Scientist: The target is bacterial ribosomal protein L30E: MNDRILSLLGICKRAGKLITGADTTIDSIRKSKAKLVIFANDFSKSSKKSVQTAADECNVKTLTMNRSKEEIGFALGKICGVMTTEDKGFADKLEQLIENESGGELYDKI

The starting nanobody, numbered sequentially along its chain, is: EVQLVESGGGVVQPGGSLRLSCAASGFTFLLNDMYWYRQAAGIERELIASINSYGRWIYVDSVKGRFTISRDNSENTMYLQMNSLRAEDTGLYYCASLVFSYIGHGIDLQDYWGQGTLVTVSS

In silico complex, binder last:
């Protein structure tokens, strides 16, 4: 099955526009550069809380996609639980695709 | 203009081999994942193999160990080496990709397909 979300994440990374990892994501958020934060559906609760706290303080949107770290690892070439992009074009398209799928979120953004 | 052109199909005996090629143009080949699909008569088109830009590949169980997908980024070409062919491998083989482009300040994603190349395993 062609996975449009994972394909776009891979493209984003190869274009040099994807930041991965908790510490680097928090740094991007704190510098007011992050446009969207994305979690794997099995990202650890403690690391997610740290990133979510930074995102909430800096008013950066977060989404959880219905993909595991392992599934994301196939697309990105390494296991990844959290990522962000500073590119608005990629951020907007990723947001659109993830929200249209309705995966992993229980409408907590309402 | 994005184009995907398959070649290498033909008629072969069971146990034989064929090598399919997919020549790509009009997009940044090395950034995009590439796919082989096949369609037997009366059946929906099915994904059989994929290869990402990092050279990682996935095969469906029915072709594992017999088919090998590869890509040559310098030639903008993807390949499918098909060995130990069986009658059930008969079908139309399509090359495909999901291609991004910038549109104003945004991203557009579109599926592209080749016209297909016919593989017939005589039985």
């Amino acid at each position: 099955m062609n996975d449009r979300i994972l394909s776009l994440l891979g493209i984003c990374k190869r274009a040099g526009k994807l930041i991965t990892g908790a510490d680097t994501t928090i740094d991007s958020i704190r510098k007011s550069k992050a446009k969207l934060v994305i979690f794997a559906n099995d990202f650890s609760k403690s690391s997610k809380k740290s990133v979510q706290t930074a995102a909430d303080e800096c008013n950066v949107k977060t989404l959880t996609m219905n993909r595991s770290k392992e599934e994301i690892g196939f697309a990105l070439g390494k296991i990844c639980g959290v990522m962000t992009t500073e590119d608005k074009g990629f951020a907007d398209k990723l947001e659109q695709l993830i929200e249209n799928e309705s995966g992993g979120e229980l409408y907590d953004k309402i | 203009e994005v184009q995907l052109v398959e070649s290498g199909g033909g008629v072969v005996q069971p146990g034989g081999s064929l090598r399919l090629s997919c020549a790509a143009s009009g997009f940044t080949f090395l950034l995009n994942d590439m796919y082989w699909y096949r369609q037997a008569a009366g059946i929906e088109r099915e994904l059989i193999a994929s290869i990402n830009s990092y050279g990682r590949w996935i095969y469906v169980d029915s072709v594992k160990g017999r088919f090998t997908i590869s890509r040559d980024n310098s030639e903008n070409t993807m390949y499918l080496q098909m060995n130990s062919l069986r009658a059930e491998d008969t079908g139309l083989y399509y090359c495909a990709s999901l291609v991004f482009s910038y549109i104003g300040h945004g991203i557009d994603l579109q599926d592209y397909w080749g016209q297909g190349t016919l593989v017939t395993v005589s039985s």

Every structure and binding outcome here is a prediction, with no measurement behind it.

What do the binder swaps D33E/S53Q do? D33 in CDR1 forms a salt bridge with target R14, and S53 in CDR2 hydrogen-bonds to the same arginine.

Colleague: Predicted affinity is about the same, so the parent sequence, our running best, stays. E33 loses the bridge and only grazes target S7, while Q53 lies against R14 and bonds to the target's G10 backbone. Binder L30 and Y54 gain hydrogen bonds to R14, which may compensate.

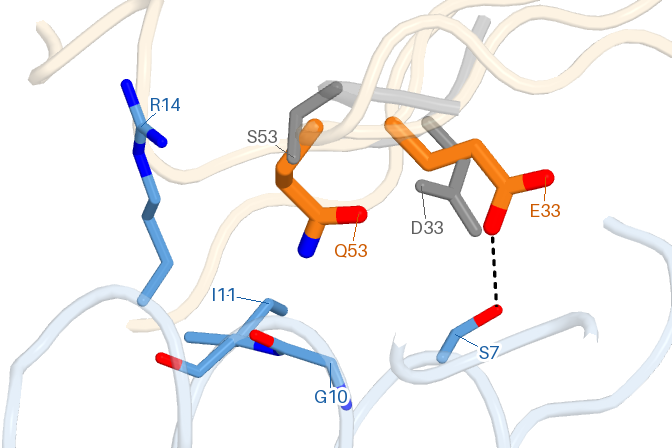
S53Q and D33E beside target S7, G10, I11 and R14, with old side chains gray, new ones orange and target residues blue. Only one of the repeated predictions is pictured each time, with dashes for its possible hydrogen bonds; the text counts only contacts that most of the models share.

Scientist: What about L98H/F100P/I107V in CDR3? L98 rests on target R4, F100 on I11 and F90, and I107 on G89, F90 and K93.

Colleague: That mutant underperforms in silico and is dropped. It has no reliable pose, so contacts cannot explain why. Proline might distort the loop, but no swap is isolated.

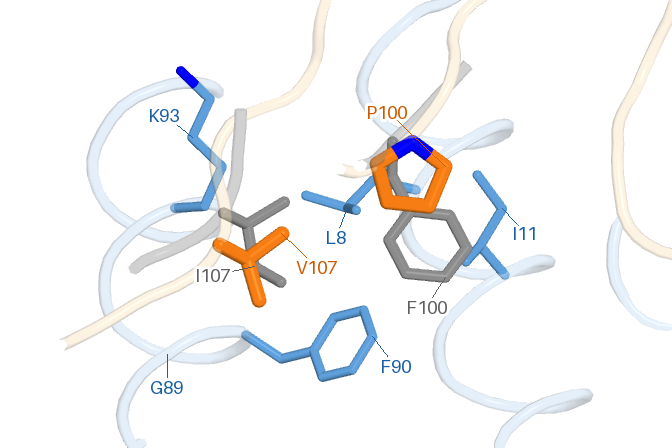
I107V and F100P near target L8, I11, G89, F90 and K93.

Scientist: And L31D/R56Q/L98D? L31 holds target R14 through packing and a backbone hydrogen bond, R56 lies on target F74, and L98 on R4.

Colleague: Predicted affinity decreases sharply, and the parent sequence stands. Again the binder cannot be placed with confidence. Replacing two leucines with aspartates may cost too much in desolvation, even beside arginines.

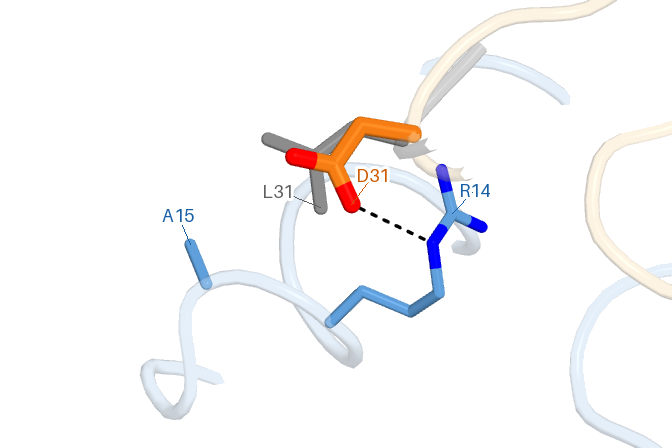
L31D beside target R14 and A15.

Scientist: How does R56G/F100Y/Q110Y fare? R56 meets target F74, F100 covers target I11 and F90, and Q110 has no consistent partner.

Colleague: It roughly ties in silico and is not kept. Y100 preserves the aromatic packing, Y110 also lacks a partner, and G56 hardly reaches F74. New packing between binder Y102 and target D87 may offset that loss.

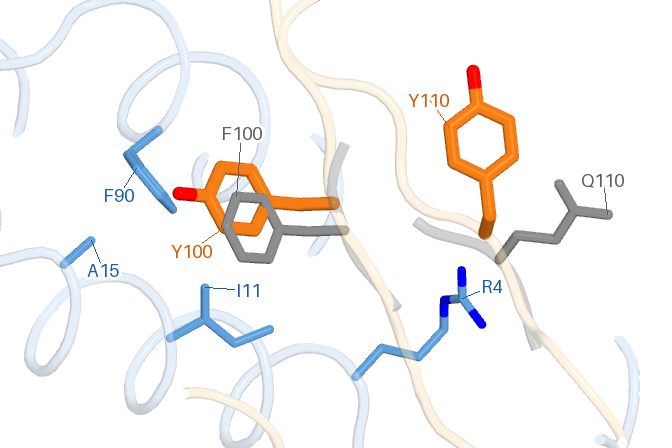
F100Y and Q110Y with target R4, I11, A15 and F90.

Scientist: What about D33Q/L98E/Y102V? D33 pairs with target R14, L98 leans on R4, and Y102 in CDR3 brushes target D87 and F90.

Colleague: This mutant is predicted to bind far more weakly and is discarded. Its placement is too uncertain to read contacts from. It is the second poor mutant with an acid at 98, though both carry other swaps.

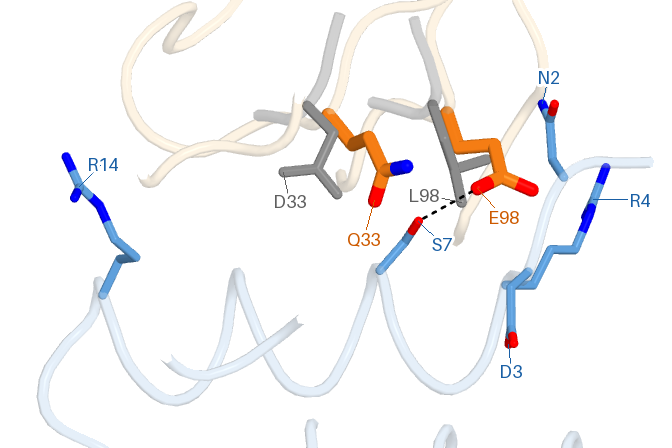
L98E and D33Q near target N2, D3, R4, S7 and R14.

Scientist: What does I58R do alone? I58, in CDR2, sits against target F74.

Colleague: Predicted affinity hardly moves, so the parent sequence stays. R58 still contacts F74, its long side chain plausibly standing in for isoleucine. Binder R56 picks up target G77, while binder Y35 loses its hydrogen bond to target N2.

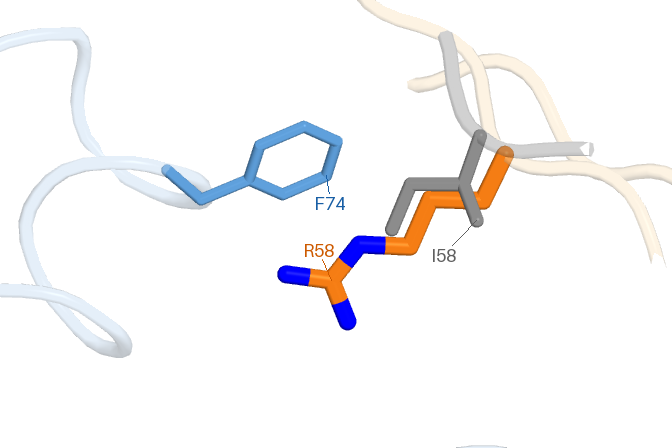
I58R beside target F74.

Scientist: And L30S/S53G/I58R? L30 in CDR1 skims target R14, S53 hydrogen-bonds to it, and I58 touches F74.

Colleague: Predicted affinity increases, and this becomes the parent sequence. S30 and G53 only graze R14, but R58 spans target M1 and F74, and the binder's framework Y37 bonds to target N2. Binder L109 leaves target K93. Since I58R alone is neutral, the smaller residues at 30 or 53 probably contribute, perhaps by letting the binder settle differently.

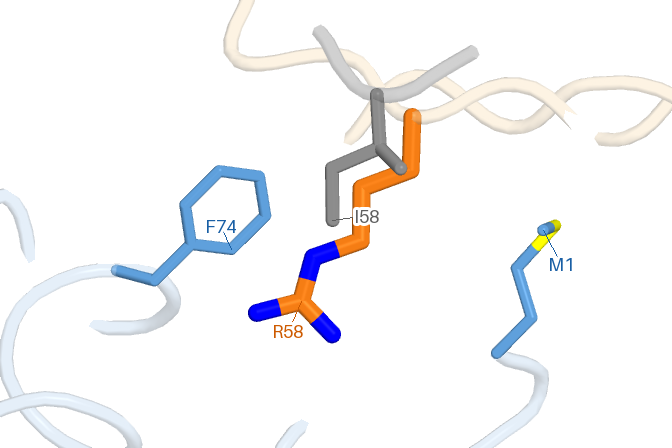
I58R with target M1 and F74.

Scientist: How about I107V by itself? I107 lies across target G89, F90 and K93.

Colleague: It comes out about level in silico and is not adopted. Valine reaches the same three residues, so isoleucine's extra carbon seems dispensable. Elsewhere, binder Y54 loses its packing against target K13.

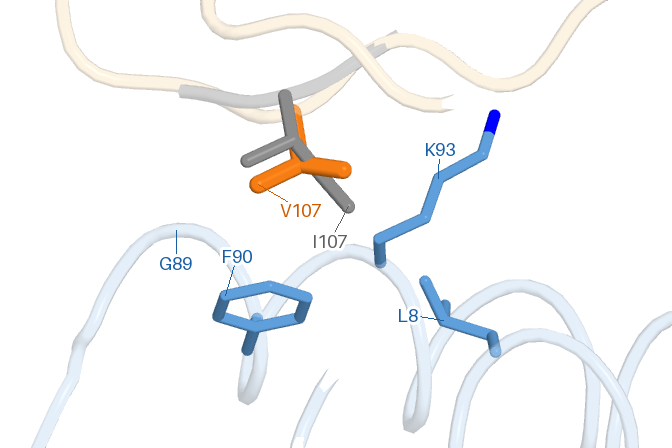
I107V near target L8, G89, F90 and K93.

Scientist: What happens with G53Q? The glycine makes only faint contact with target R14.

Colleague: Predicted affinity decreases steeply, so glycine stays. Q53 bonds to the target's G10 backbone, but binder L31 and D33 lose their bonds to R14, and Y54 its bond to target K13. Glutamine may crowd its neighbors here. It is tolerated alongside D33E in the starting sequence, so the cost appears to depend on context.

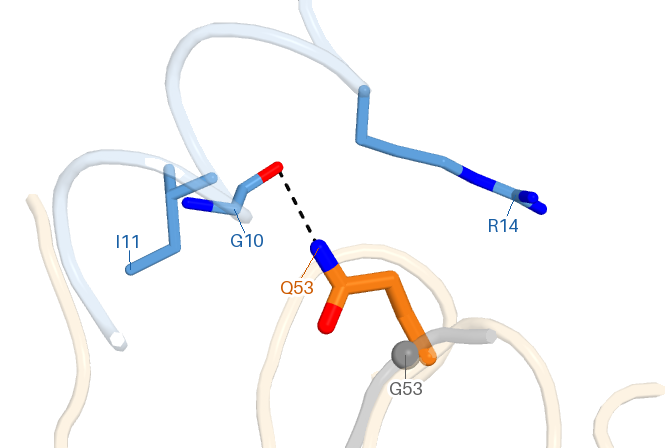
G53Q beside target G10, I11 and R14.

Scientist: And Y54V/R56T/L109I? Y54 bonds to target K13 and nestles among K13, R14, A75 and L76. R56 meets target F74, while L109 touches target L8 and makes a backbone hydrogen bond to R4.

Colleague: The mutant is predicted to bind more weakly and is set aside. V54 keeps only R14, T56 retains F74, and I109 lies against target R4 and K93 without the backbone bond. Losing tyrosine's broad coverage or that bond could account for it.

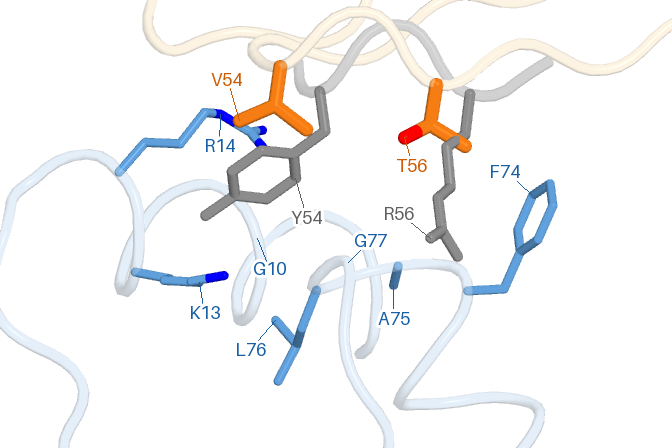
Y54V and R56T among target G10, K13, R14, F74, A75, L76 and G77.

Scientist: What about L31E/L98Y? L31 has its packing and backbone bond with target R14, and L98 rests on R4.

Colleague: It underperforms in silico by a wide margin, leaving the parent sequence unchanged. E31 keeps the bond but loses the packing. Y98 touches target R4 and S7, while binder Y35 loses its bond to S7. The large ring may displace Y35, though either swap could be responsible.

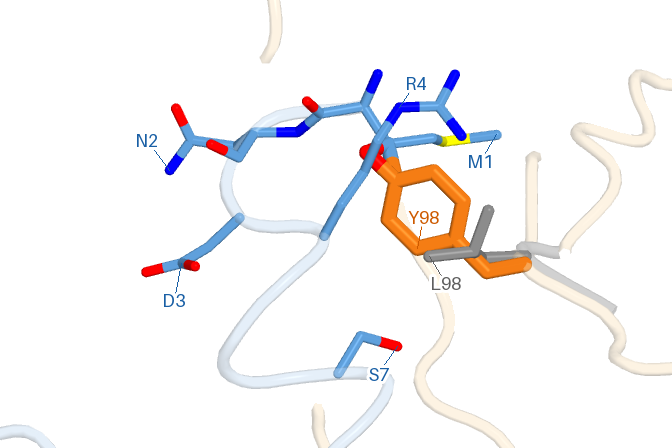
L98Y near target M1, N2, D3, R4 and S7.

Scientist: How does F100A fare? That CDR3 ring covers target I11 and F90.

Colleague: It is predicted to bind more tightly and is carried forward. Alanine keeps I11 and gives up F90, while binder Y102 gains a hydrogen bond to target D87. The smaller side chain may leave the loop room to make that bond.

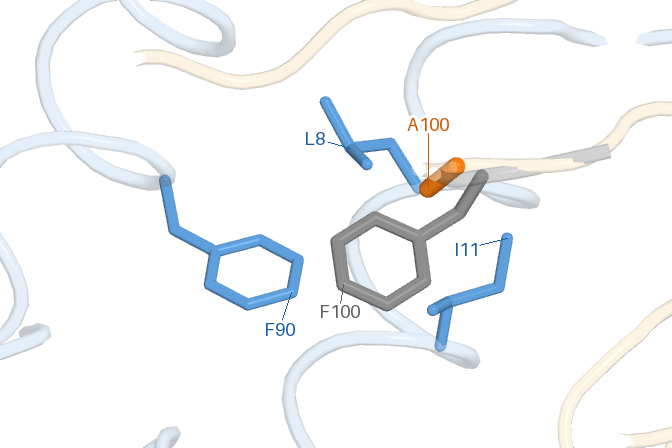
F100A with target L8, I11 and F90.

Scientist: And L31Y/Y102N/L109N? L31 touches target R14 and A15, with a backbone bond to R14. Y102 bonds to target D87, and L109 contacts target L8 and bonds to R4.

Colleague: Predicted affinity decreases greatly, and none of these swaps is kept. Y31 retains the packing without the bond, and N102 loses D87. N109 adds a bond to R4 but abandons L8, and binder Y35 loses its bond to target S7. One added polar contact probably cannot repay those losses.

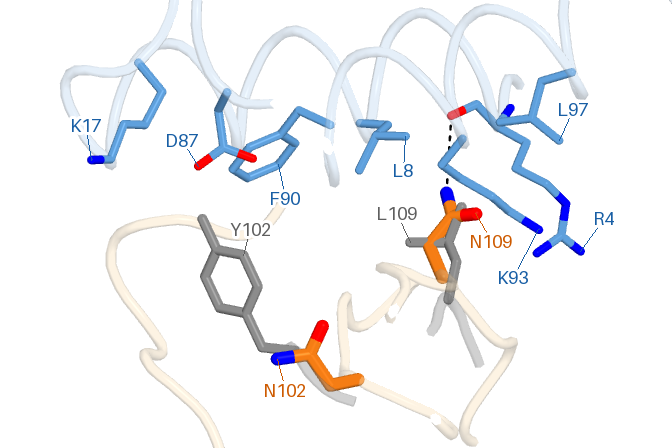
L109N and Y102N near target R4, L8, K17, D87, F90, K93 and L97.

Scientist: What does G53A/R56L/L98A do? G53 grazes target R14, R56 now bonds to the target's G73 backbone and lies on F74 and G77, and L98 meets R4.

Colleague: This mutant underperforms in silico and is dropped. A53 presses on R14, L56 keeps only F74, and A98 touches target M1 instead of R4. Binder D33 and Y35 both lose hydrogen bonds to target S7, which may be part of the cost.

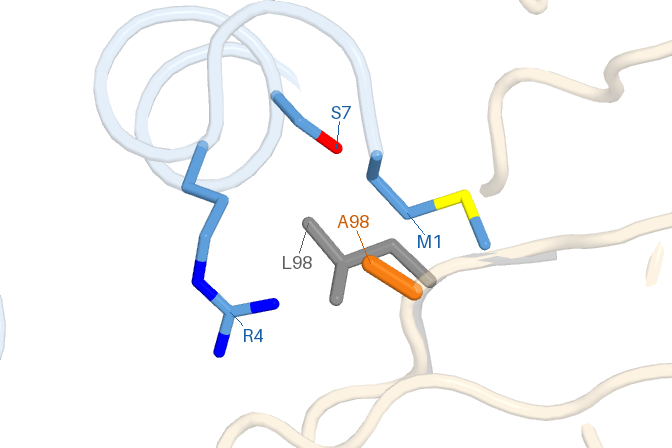
L98A beside target M1, R4 and S7.

Scientist: How about N32D/L98H? N32 in CDR1 lightly brushes target I11 and R14, and L98 sits on R4.

Colleague: It outperforms in silico and becomes the parent sequence. D32 settles against target G10, I11 and R14, while H98 bonds to target N2 and touches S7. Binder F29 gains target I11, A15 and F90. These gains apparently outweigh losing the binder's D33 salt bridge and L31 packing, but neither swap can be credited alone.

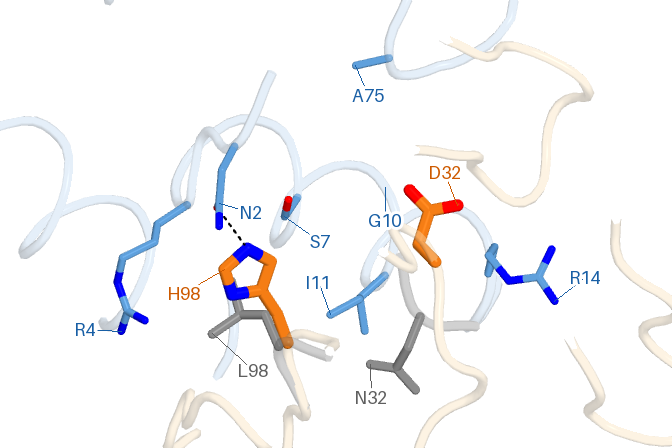
L98H and N32D with target N2, R4, S7, G10, I11, R14 and A75.

Scientist: And Y35S/R58S? Y35 in CDR1 hydrogen-bonds to target N2 and S7, and R58 spans target M1 and F74.

Colleague: Predicted affinity decreases, so both original residues stay. S35 bonds to the M1 backbone instead, S58 has no lasting partner, and the binder's framework L47 loses M1. Serines are probably too short to replace these side chains.

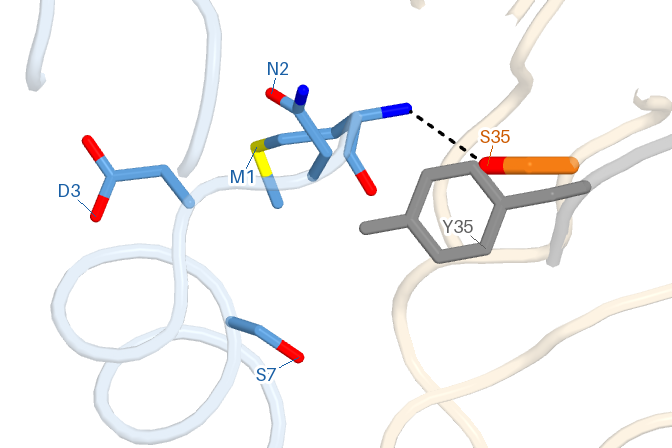
Y35S near target M1, N2, D3 and S7.

Scientist: What about S30R/Y54F/H98L? S30 skims target I11 and R14, Y54 lies among target K13, R14, L76 and G77, and H98 holds target N2 and S7.

Colleague: It is predicted to bind much more weakly, and the parent sequence stands. R30 scarcely reaches R14, F54 loses G77, and L98 returns to target R4. Binder F29 loses target A15 and F90, and D32 loses target G10. Undoing that CDR1 fit may explain the drop, though the swaps are not separated.

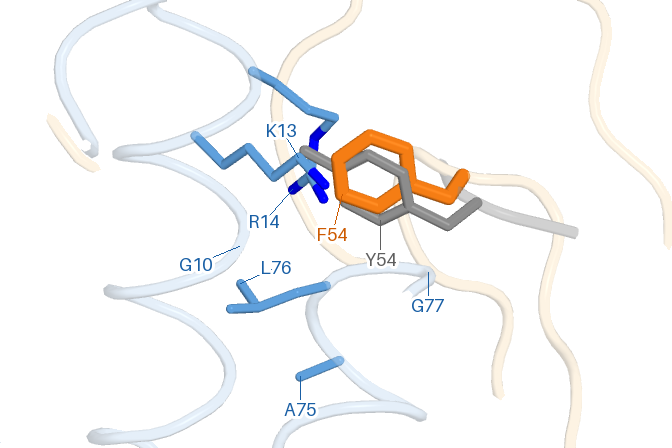
Y54F among target G10, K13, R14, A75, L76 and G77.

Scientist: Which design ranks best overall?

Colleague: The one carrying L30S/N32D/S53G/I58R/L98H/F100A, which is predicted to bind far more tightly than the start, with a confidently modelled interface: EVQLVESGGGVVQPGGSLRLSCAASGFTFSLDDMYWYRQAAGIERELIASINGYGRWRYVDSVKGRFTISRDNSENTMYLQMNSLRAEDTGLYYCASHVASYIGHGIDLQDYWGQGTLVTVSS

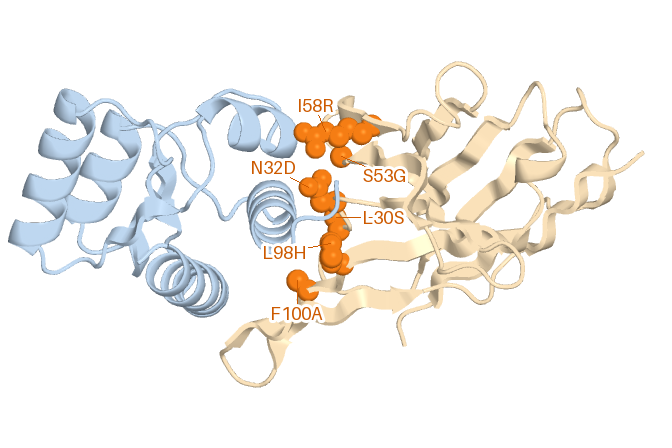
The final complex, with the target pale blue, the binder pale orange and side chains that differ from the start as orange spheres.

Scientist: So what does this target want from a binder?

Colleague: At the target's N2 and S7, the predictions favor hydrogen-bonding side chains with reach: binder Y35, Y37 and H98, helped by D33. Around target I11 and R14, they favor close packing by binder F29 and D32, a backbone bond from L31 and a broad tyrosine at 54. Binder R56 and R58 cover target F74. In CDR3, isoleucine or valine at 107 suits target F90, L109 covers target L8, and D111 pairs with target R4. Small residues do well at binder positions 30, 53 and 100.

The predictions disfavor glutamine at 53 once the loop has glycine there. More tentatively, since the swaps come in groups, they disfavor acids at 31 or 98, shortening Y35 or Y54, and replacing L109. Overall, they appear to reward the combined fit of the loops more than any single salt bridge or large side chain.